# Replacements in a nanobody against a DsrH/TusB family protein

The target was a DsrH/TusB family sulfur metabolism protein from an unclassified Psychrosphaera.

Target sequence: MTTTNSLHILFTSDQWNNVKQLLSSGDKVVFTQDAVYRLPTIKPIDNISFFARELDCSARHIRENEHFEMINDLQWVEFCESANNILSW

Starting nanobody, numbered sequentially along the chain: QVQLVESGGGVVQPGRSLRLSCAASGSGFSILQMGWYRQAPGKQRELVASIVVAGGSTNYADSVKGRFTISRDNSKNTMYLQMNSLKPEDTAVYYCYALVSFRSTGPPAYARLYWGQGTQVTVSS

In silico complex, binder last:
């Protein structure tokens, strides 16, 4: 059983400040599409896990850093299955 | 409220083709991503192909690249999997899935993952 209450999926770069207002301990945040452009400047938040869809990063030349983990579409579906709530931004 | 209905499975000889369809029915939702998993008896599920609706980004398992093509008909909320050059190892139950978001006045919108019931594909002499 997962401990994650909500999965936040971001599709654009402009929503991160709004997402931060809704985060709870154990939440996961996945950056997709143009939202991946936010990742070079992202800072760690305690008890929040950051992820990026691998294909979106590759297409936009976003390199890994220590603050997030790239995920493939299998992991993506597993996150969606295990989340109590999914919020799309 | 959202229902996914697969069709197009069957029994075919190696080297032949099949086209799977997955139609999403219901109202008050938008599709964010769709895709296909398959599961052979005694095996774990594996991703076959997926498509993100915005931008049309696709992903394929290495075992099907060059043989399978995922596509979507925007006017029908229907996804297709064209399976060419079928092999016995493609034998499995194929499940479609869809990540959908529900109508909202603005971000955020609630989303949910739905699965179909599965359609059998058997590739055998």
């Amino acid at each position: 059983m997962t401990t994650t209450n909500s999965l936040h999926i971001l599709f654009t770069s402009d929503q991160w400040n709004n997402v931060k207002q809704l985060l709870s301990s154990g939440d996961k945040v996945v950056f997709t599409q143009d939202a991946v452009y936010r990742l070079p400047t992202i800072k760690p938040i305690d008890n929040i896990s950051f992820f990026a869809r691998e294909l979106d990063c590759s297409a936009r030349h976003i390199r890994e850093n220590e603050h997030f983990e790239m995920i493939n579409d299998l992991q993506w579906v597993e996150f969606c299955e295990s989340a109590n709530n999914i919020l799309s931004w | 409220q959202v229902q996914l209905v697969e069709s197009g499975g069957g029994v075919v000889q190696p080297g032949r083709s099949l086209r799977l369809s997955c139609a999403a029915s219901g109202s008050g939702f938008s599709i964010l991503q769709m895709g296909w998993y398959r599961q052979a008896p005694g095996k774990q599920r594996e991703l076959v192909a997926s498509i993100v609706v915005a931008g049309g980004s696709t992903n394929y398992a290495d075992s099907v690249k060059g043989r399978f093509t995922i596509s979507r008909d925007n006017s029908k909320n229907t996804m297709y999997l064209q399976m060419n050059s079928l092999k016995p190892e493609d034998t499995a139950v194929y499940y479609c899935y869809a990540l959908v978001s529900f109508r909202s006045t603005g971000p955020p919108a609630y989303a949910r993952l739905y699965w179909g019931q599965g359609t059998q594909v058997t590739v055998s002499s």

All structures and outcomes here were computed rather than measured.

## Trial 1: S50R/L113V

The S50R/L113V variant was predicted to associate far less readily than the starting design, which remained the working design. Binder Ser50 in CDR2 had hydrogen-bonded to target Asp73, and Leu113 in CDR3 had rested against target Cys80 and Glu81. The variant could not be placed reliably, so crowding by arginine and the shorter reach of valine were only possible explanations.

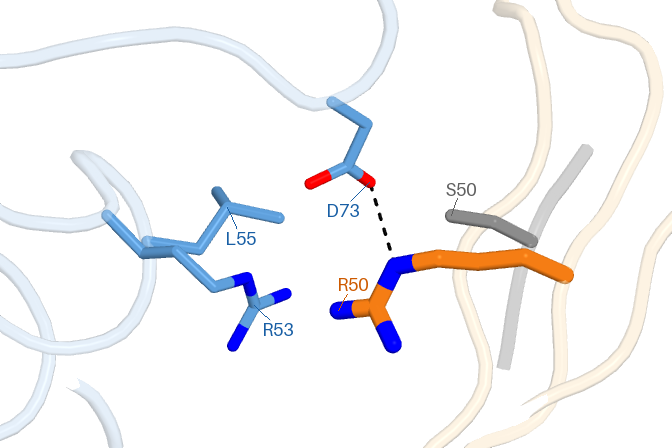
S50R, with the old side chain in gray, the new in orange, and target Arg53, Leu55 and Asp73 in blue. In every panel, a dashed line is a polar contact in that particular model; the text follows the consensus of the predictions, so the two can differ.

## Trial 2: Q33E/S50A

With Q33E/S50A, predicted binding came out stronger, and both replacements entered the working design. In CDR1, binder Gln33 had hydrogen-bonded to target Trp76, whereas the similarly sized Glu33 formed a salt bridge with target Arg53. Binder Ala50 gave up the hydrogen bond to target Asp73. The new charge pair plausibly outweighed that loss, although neither replacement was tested alone.

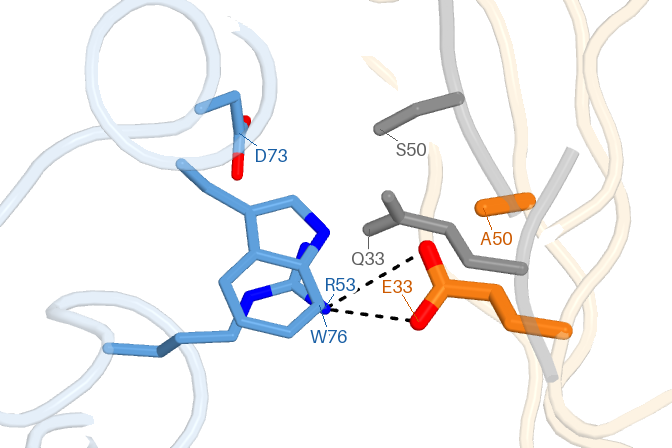
Q33E/S50A beside target Arg53, Asp73 and Trp76.

## Trial 3: L99D/P107L

L99D/P107L greatly destabilized the modelled complex and was discarded. In the binder's CDR3, Leu99 had packed against target Trp76, while Pro107 had grazed target Gln15 and Trp89. No dependable structure emerged, but burying a carboxylate beside an aromatic ring is generally costly, and removing proline may have loosened the loop.

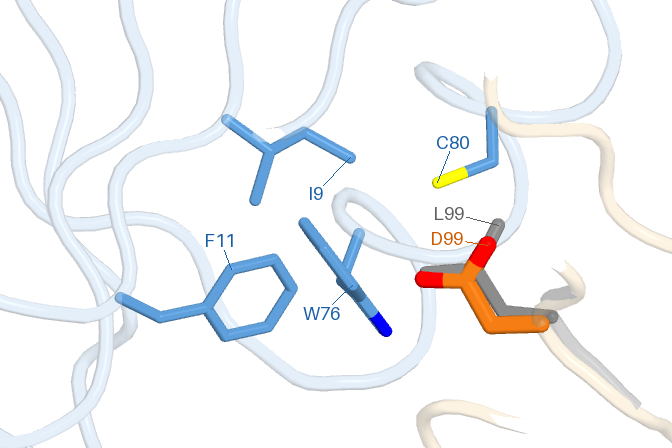
L99D overlaid on the earlier pose, with target Ile9, Phe11, Trp76 and Cys80.

## Trial 4: A54I/Y110R

A54I/Y110R was expected to make the binder neither much tighter nor much looser, so the working design stood. Binder Ile54 turned a glancing contact with target Gln33 into firmer packing. Binder Arg110 hydrogen-bonded to target Asn85, replacing tyrosine's packing against Asn85 and Leu87. The gains and losses may have cancelled.

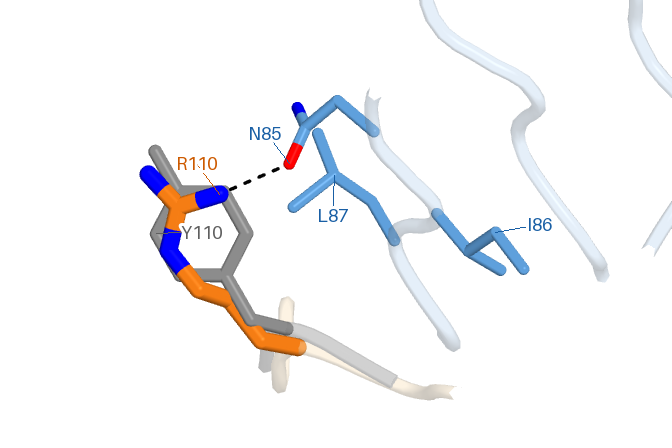
Y110R beside target Asn85, Ile86 and Leu87.

## Trial 5: V52A/P107V/P108S

The V52A/P107V/P108S variant was predicted to associate less readily and was dropped. Binder position 52 still only brushed target Gln33, and Val107 settled against target Asn18 and Trp89. Binder Pro108 had touched target Leu22, Leu87 and Trp89, but serine kept only Trp89, and binder Tyr110 also left Leu87. Reduced hydrophobic contact was a plausible cause.

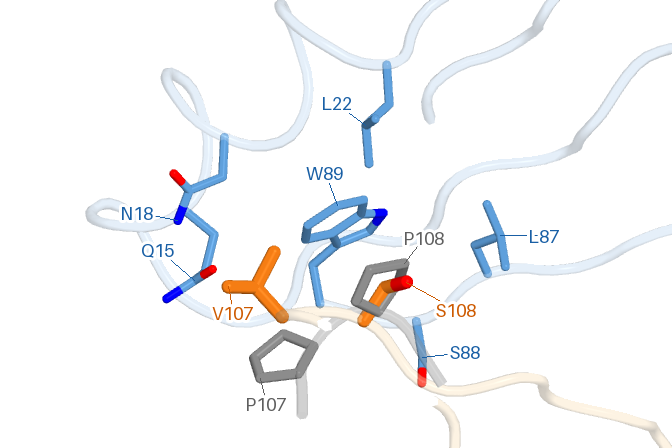
P107V/P108S among target Gln15, Asn18, Leu22, Leu87 and Trp89.

## Trial 6: Y110F/A111Y

With Y110F/A111Y, computed binding came out far weaker, and neither replacement was kept. Binder Tyr110 had lain against target Asn85 and Leu87, while Ala111 had packed against target Ile86 and hydrogen-bonded to it backbone to backbone. The variant's placement was uncertain, but such close pairing may have left no room for tyrosine at 111.

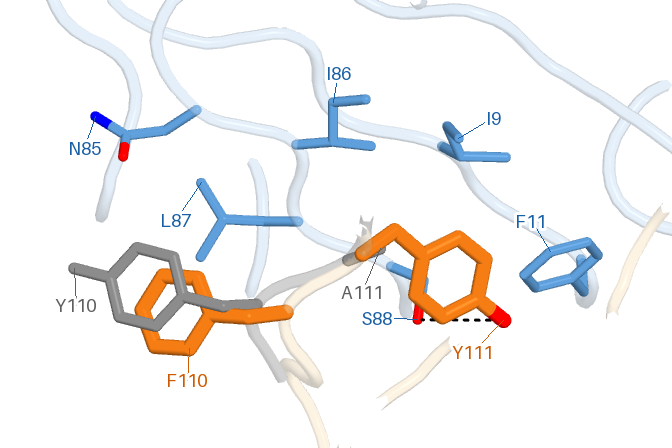
Y110F/A111Y near target Ile9, Phe11 and Asn85 through Ser88.

## Trial 7: A109R/Y110E

A109R/Y110E left the predicted stability of the complex about unchanged and was not adopted. Binder Arg109 preserved alanine's hydrogen bonds to target Ser88, presumably because they used the binder's main chain. Binder Glu110 only skimmed target Ile86 and Leu87, suggesting that tyrosine's packing was dispensable here.

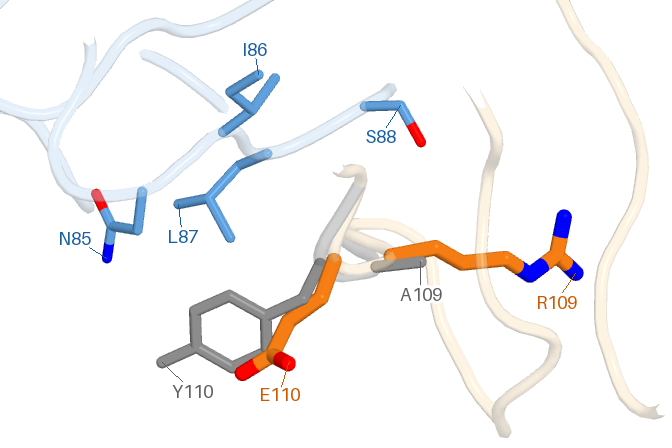
A109R/Y110E along target Asn85 through Ser88.

## Trial 8: L99V/P108T/Y110F

L99V/P108T/Y110F was expected to give a far looser binder and was rejected. The binder's shorter Val99 no longer reached target Trp76, Thr108 kept target Trp89 but lost Leu22 and Leu87, and Phe110 kept target Leu87 but lost Asn85. Thinner packing at several sites probably added up.

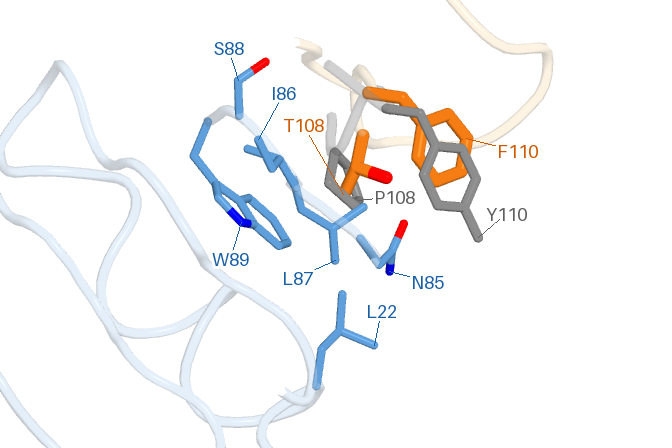
P108T/Y110F with target Leu22, Asn85, Leu87 and Trp89.

## Trial 9: E33R/A111I

The E33R/A111I variant was predicted to associate far less readily and was set aside. It yielded no trustworthy structure, leaving only the old contacts as a guide. Binder Arg33 would have faced a like charge in target Arg53, glutamate's former partner, and branched Ile111 might have disturbed the backbone pairing with target Ile86.

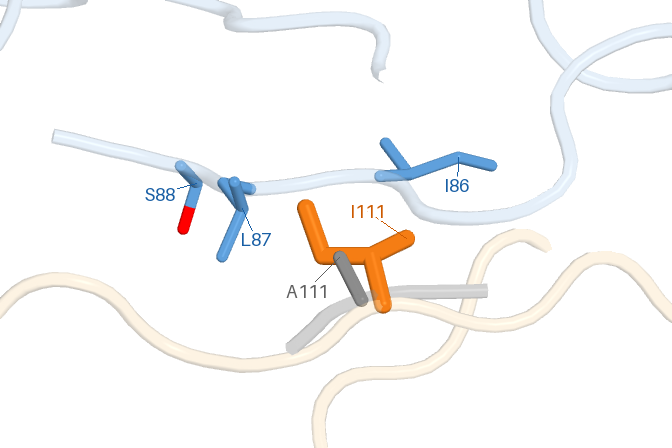
A111I beside target Ile86, Leu87 and Ser88.

## Trial 10: E33K/A109T

With E33K/A109T, modelled binding came out far weaker, and the working design was retained. The binder shifted, its Lys33 lying against target Asp73 and Trp76 with no salt bridge to Arg53. Binder Thr109 kept only the backbone-to-backbone bond with target Ser88, and framework Leu47 lost target Asp73. Charge reversal was again a likely contributor.

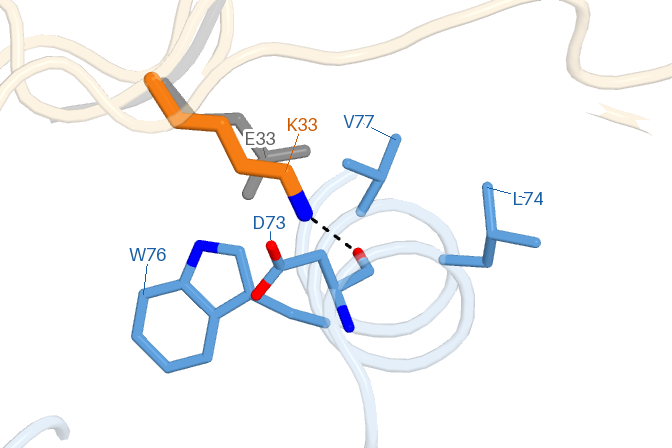
E33K with target Asp73, Leu74, Trp76 and Val77, the old binder overlaid on the new pose.

## Trial 11: E33W/A111N

E33W/A111N strongly destabilized the computed complex and was discarded. Binder Trp33 exchanged the salt bridge for packing against target Val77 and Cys80, while Asn111 held target Ile86 and added a hydrogen bond to Ser88. The binder moved, its framework gaining contacts with target Val77 and Glu81, while its Leu47, Asn59 and Leu99 lost target Asp73, Leu55 and Trp76, respectively. The new contacts apparently could not compensate.

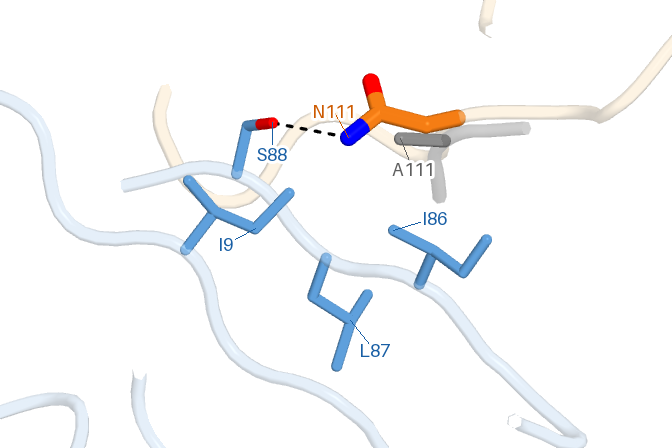
A111N near target Ile9, Ile86, Leu87 and Ser88.

## Trial 12: V52Y/G55R/Y110E

V52Y/G55R/Y110E was expected to give a tighter binder and became the working design. In CDR2, Tyr52 reached target Leu55, where valine had merely grazed target Gln33. Binder Arg55, replacing an unengaged glycine, packed against target Gln33 and formed a salt bridge with Asp34, despite the nearby positive charge of target Arg60. Binder Glu110 again made only faint contact, so the CDR2 pair seemed the likelier source of the gain, though it was not isolated.

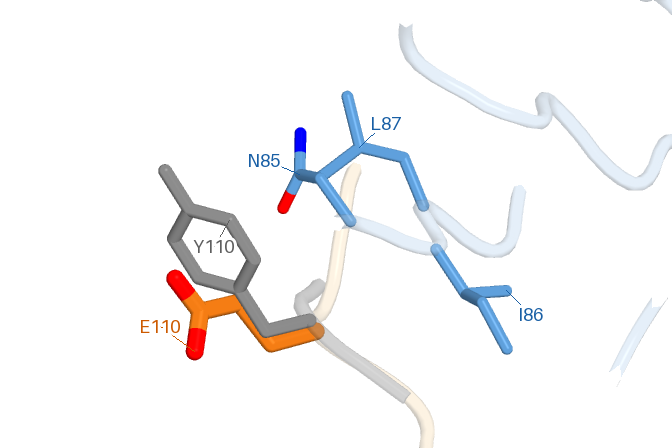
Y110E beside target Asn85, Ile86 and Leu87.

## Trial 13: Y52G/L99D/A111R

The Y52G/L99D/A111R variant was predicted to associate far less readily and was dropped. The three original binder residues had packed against target Leu55, Trp76 and Ile86, respectively. No reliable arrangement was found, but removing a ring and putting charges at two nonpolar contacts could each have been costly.

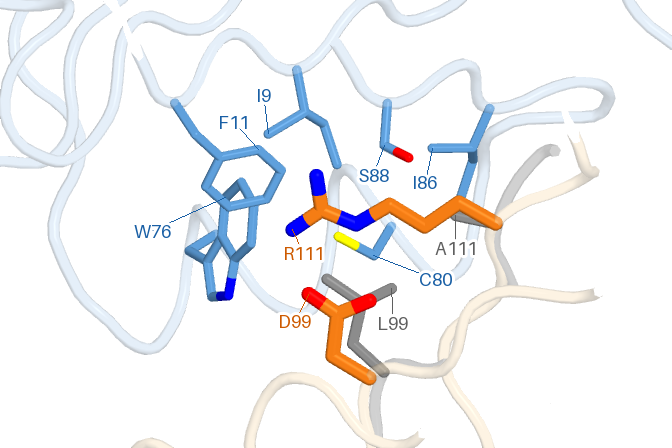
L99D/A111R overlaid on the earlier pose, with target Phe11, Trp76, Cys80 and Ile86.

## Trial 14: Y52F/L113G

With Y52F/L113G, predicted binding came out far weaker, and neither replacement was kept. Binder Phe52 retained target Leu55 and added Arg53, but Gly113 lost leucine's packing against target Cys80 and Glu81. Although binder Tyr97 gained target Val77, framework Tyr37 lost its hydrogen bond to the target's Asp73 backbone, and Arg45 lost target Leu74 and its salt bridge with Glu81. Leucine may thus have supported the neighbouring framework contacts.

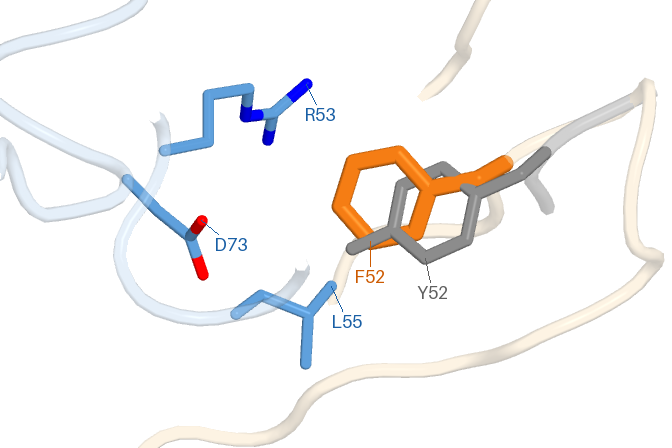
Y52F with target Arg53, Leu55 and Asp73.

## Trial 15: R55H/A111Y

R55H/A111Y severely destabilized the modelled complex and was rejected. The new contacts could not be established. A mostly neutral histidine would poorly replace binder Arg55 opposite target Asp34, and tyrosine at 111 may again have obstructed pairing with target Ile86.

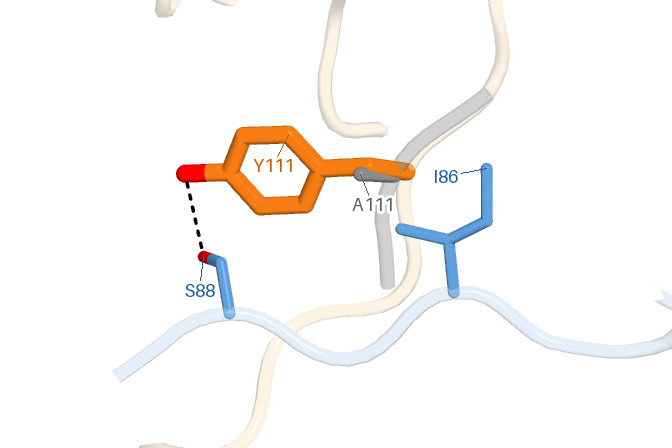
A111Y beside target Ile86 and Ser88.

## Trial 16: A54P/E110M

A54P/E110M was expected to make the binder tighter, and both replacements were carried forward. Binder Met110 packed against target Asn85, where glutamate had only skimmed the strand. Binder Pro54, like alanine, made no lasting contact but may have stiffened CDR2. Binder Tyr52 moved from target Leu55 to Phe11 and Gln33, and Tyr37 gained packing against target Asp73, while binder Arg55 and Leu113 lost packing against target Gln33 and Glu81, respectively. No single contact clearly explained the gain.

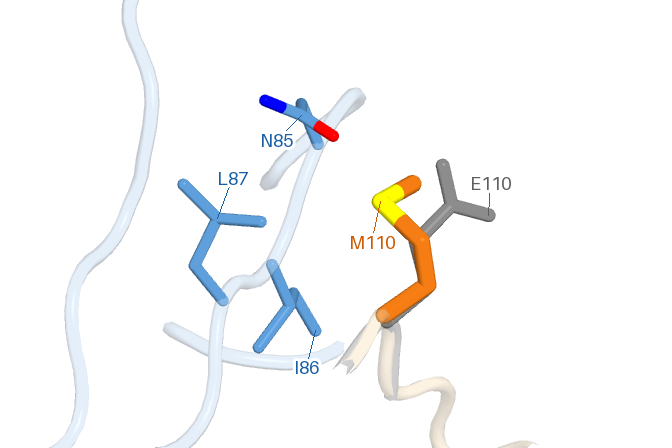
E110M beside target Asn85, Ile86 and Leu87.

## Trial 17: P108I/M110L

The P108I/M110L variant was predicted to associate far less readily and was set aside. Binder Ile108 lost target Leu22, its neighbour Pro107 lost target Gln15 and Trp89, and binder Leu110 traded target Asn85 for marginal contact with Ile86 and Leu87. Since both replacements were hydrophobic, shape appeared to matter beyond nonpolar character.

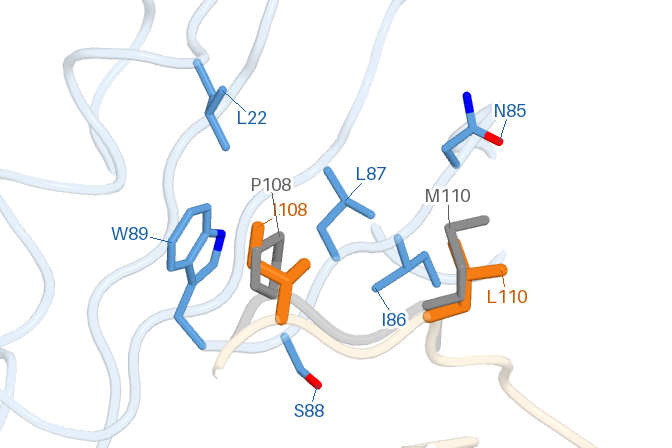
P108I/M110L among target Leu22, Asn85, Leu87 and Trp89.

## Trial 18: E33S/Y52Q

With E33S/Y52Q, computed binding came out far weaker, and the working design stood. Binder Ser33 lost glutamate's salt bridge to target Arg53 and hydrogen bond to Trp76. Binder Gln52 hydrogen-bonded to target Gln33 but gave up Phe11, and packing along the target's Leu74 to Glu81 stretch was rearranged. Smaller polar groups apparently could not replace a charge and a ring.

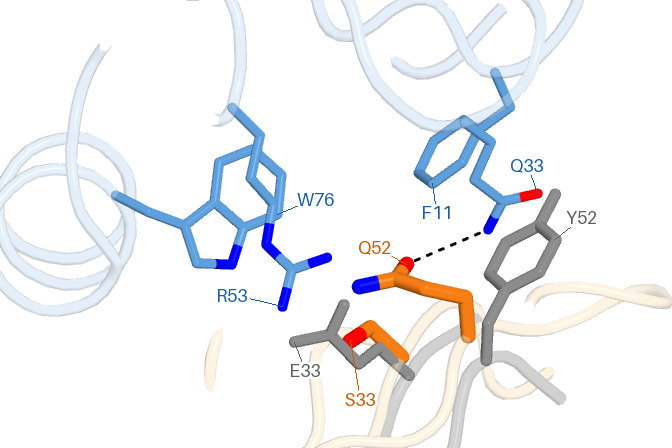
E33S/Y52Q with target Phe11, Gln33, Arg53 and Trp76.

## The final design and the target's preferences

The best design came from trial 16. It carried Q33E/S50A/V52Y/A54P/G55R/Y110M and was predicted to bind far better than the starting nanobody.

Final sequence: QVQLVESGGGVVQPGRSLRLSCAASGSGFSILEMGWYRQAPGKQRELVAAIYVPRGSTNYADSVKGRFTISRDNSKNTMYLQMNSLKPEDTAVYYCYALVSFRSTGPPAMARLYWGQGTQVTVSS

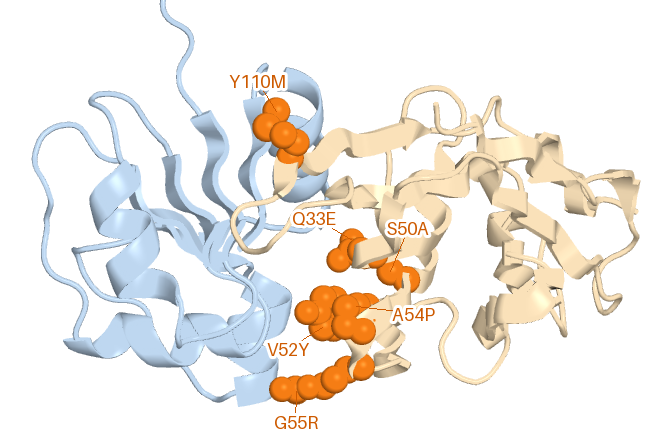
The final complex, with the target pale blue, the binder pale orange and side chains that differ from the start as orange spheres.

The predictions favored a binder whose CDR3 paired with the target strand at Ile86 and Ser88 through the backbone of positions 111 and 109. Alanine suited 111, whereas 109 accepted arginine. Position 110 tolerated several side chains, with methionine in the best design. Around this pairing, the models preferred binder Pro107 and Pro108 near target Trp89, and Leu99 and Leu113 against the target helix bearing Trp76 and Cys80, which framework Tyr37, Arg45 and Trp115 also gripped. They further favored an aromatic ring at binder position 52 and complementary charges, with binder Glu33 opposite target Arg53 and binder Arg55 opposite target Asp34.

Because replacements always came in groups, these preferences remained inferences. The predictions argued against removing or reversing the negative charge at binder position 33, enlarging Ala111, replacing the CDR3 prolines, shortening Leu99 or Leu113, and placing a charge at 99.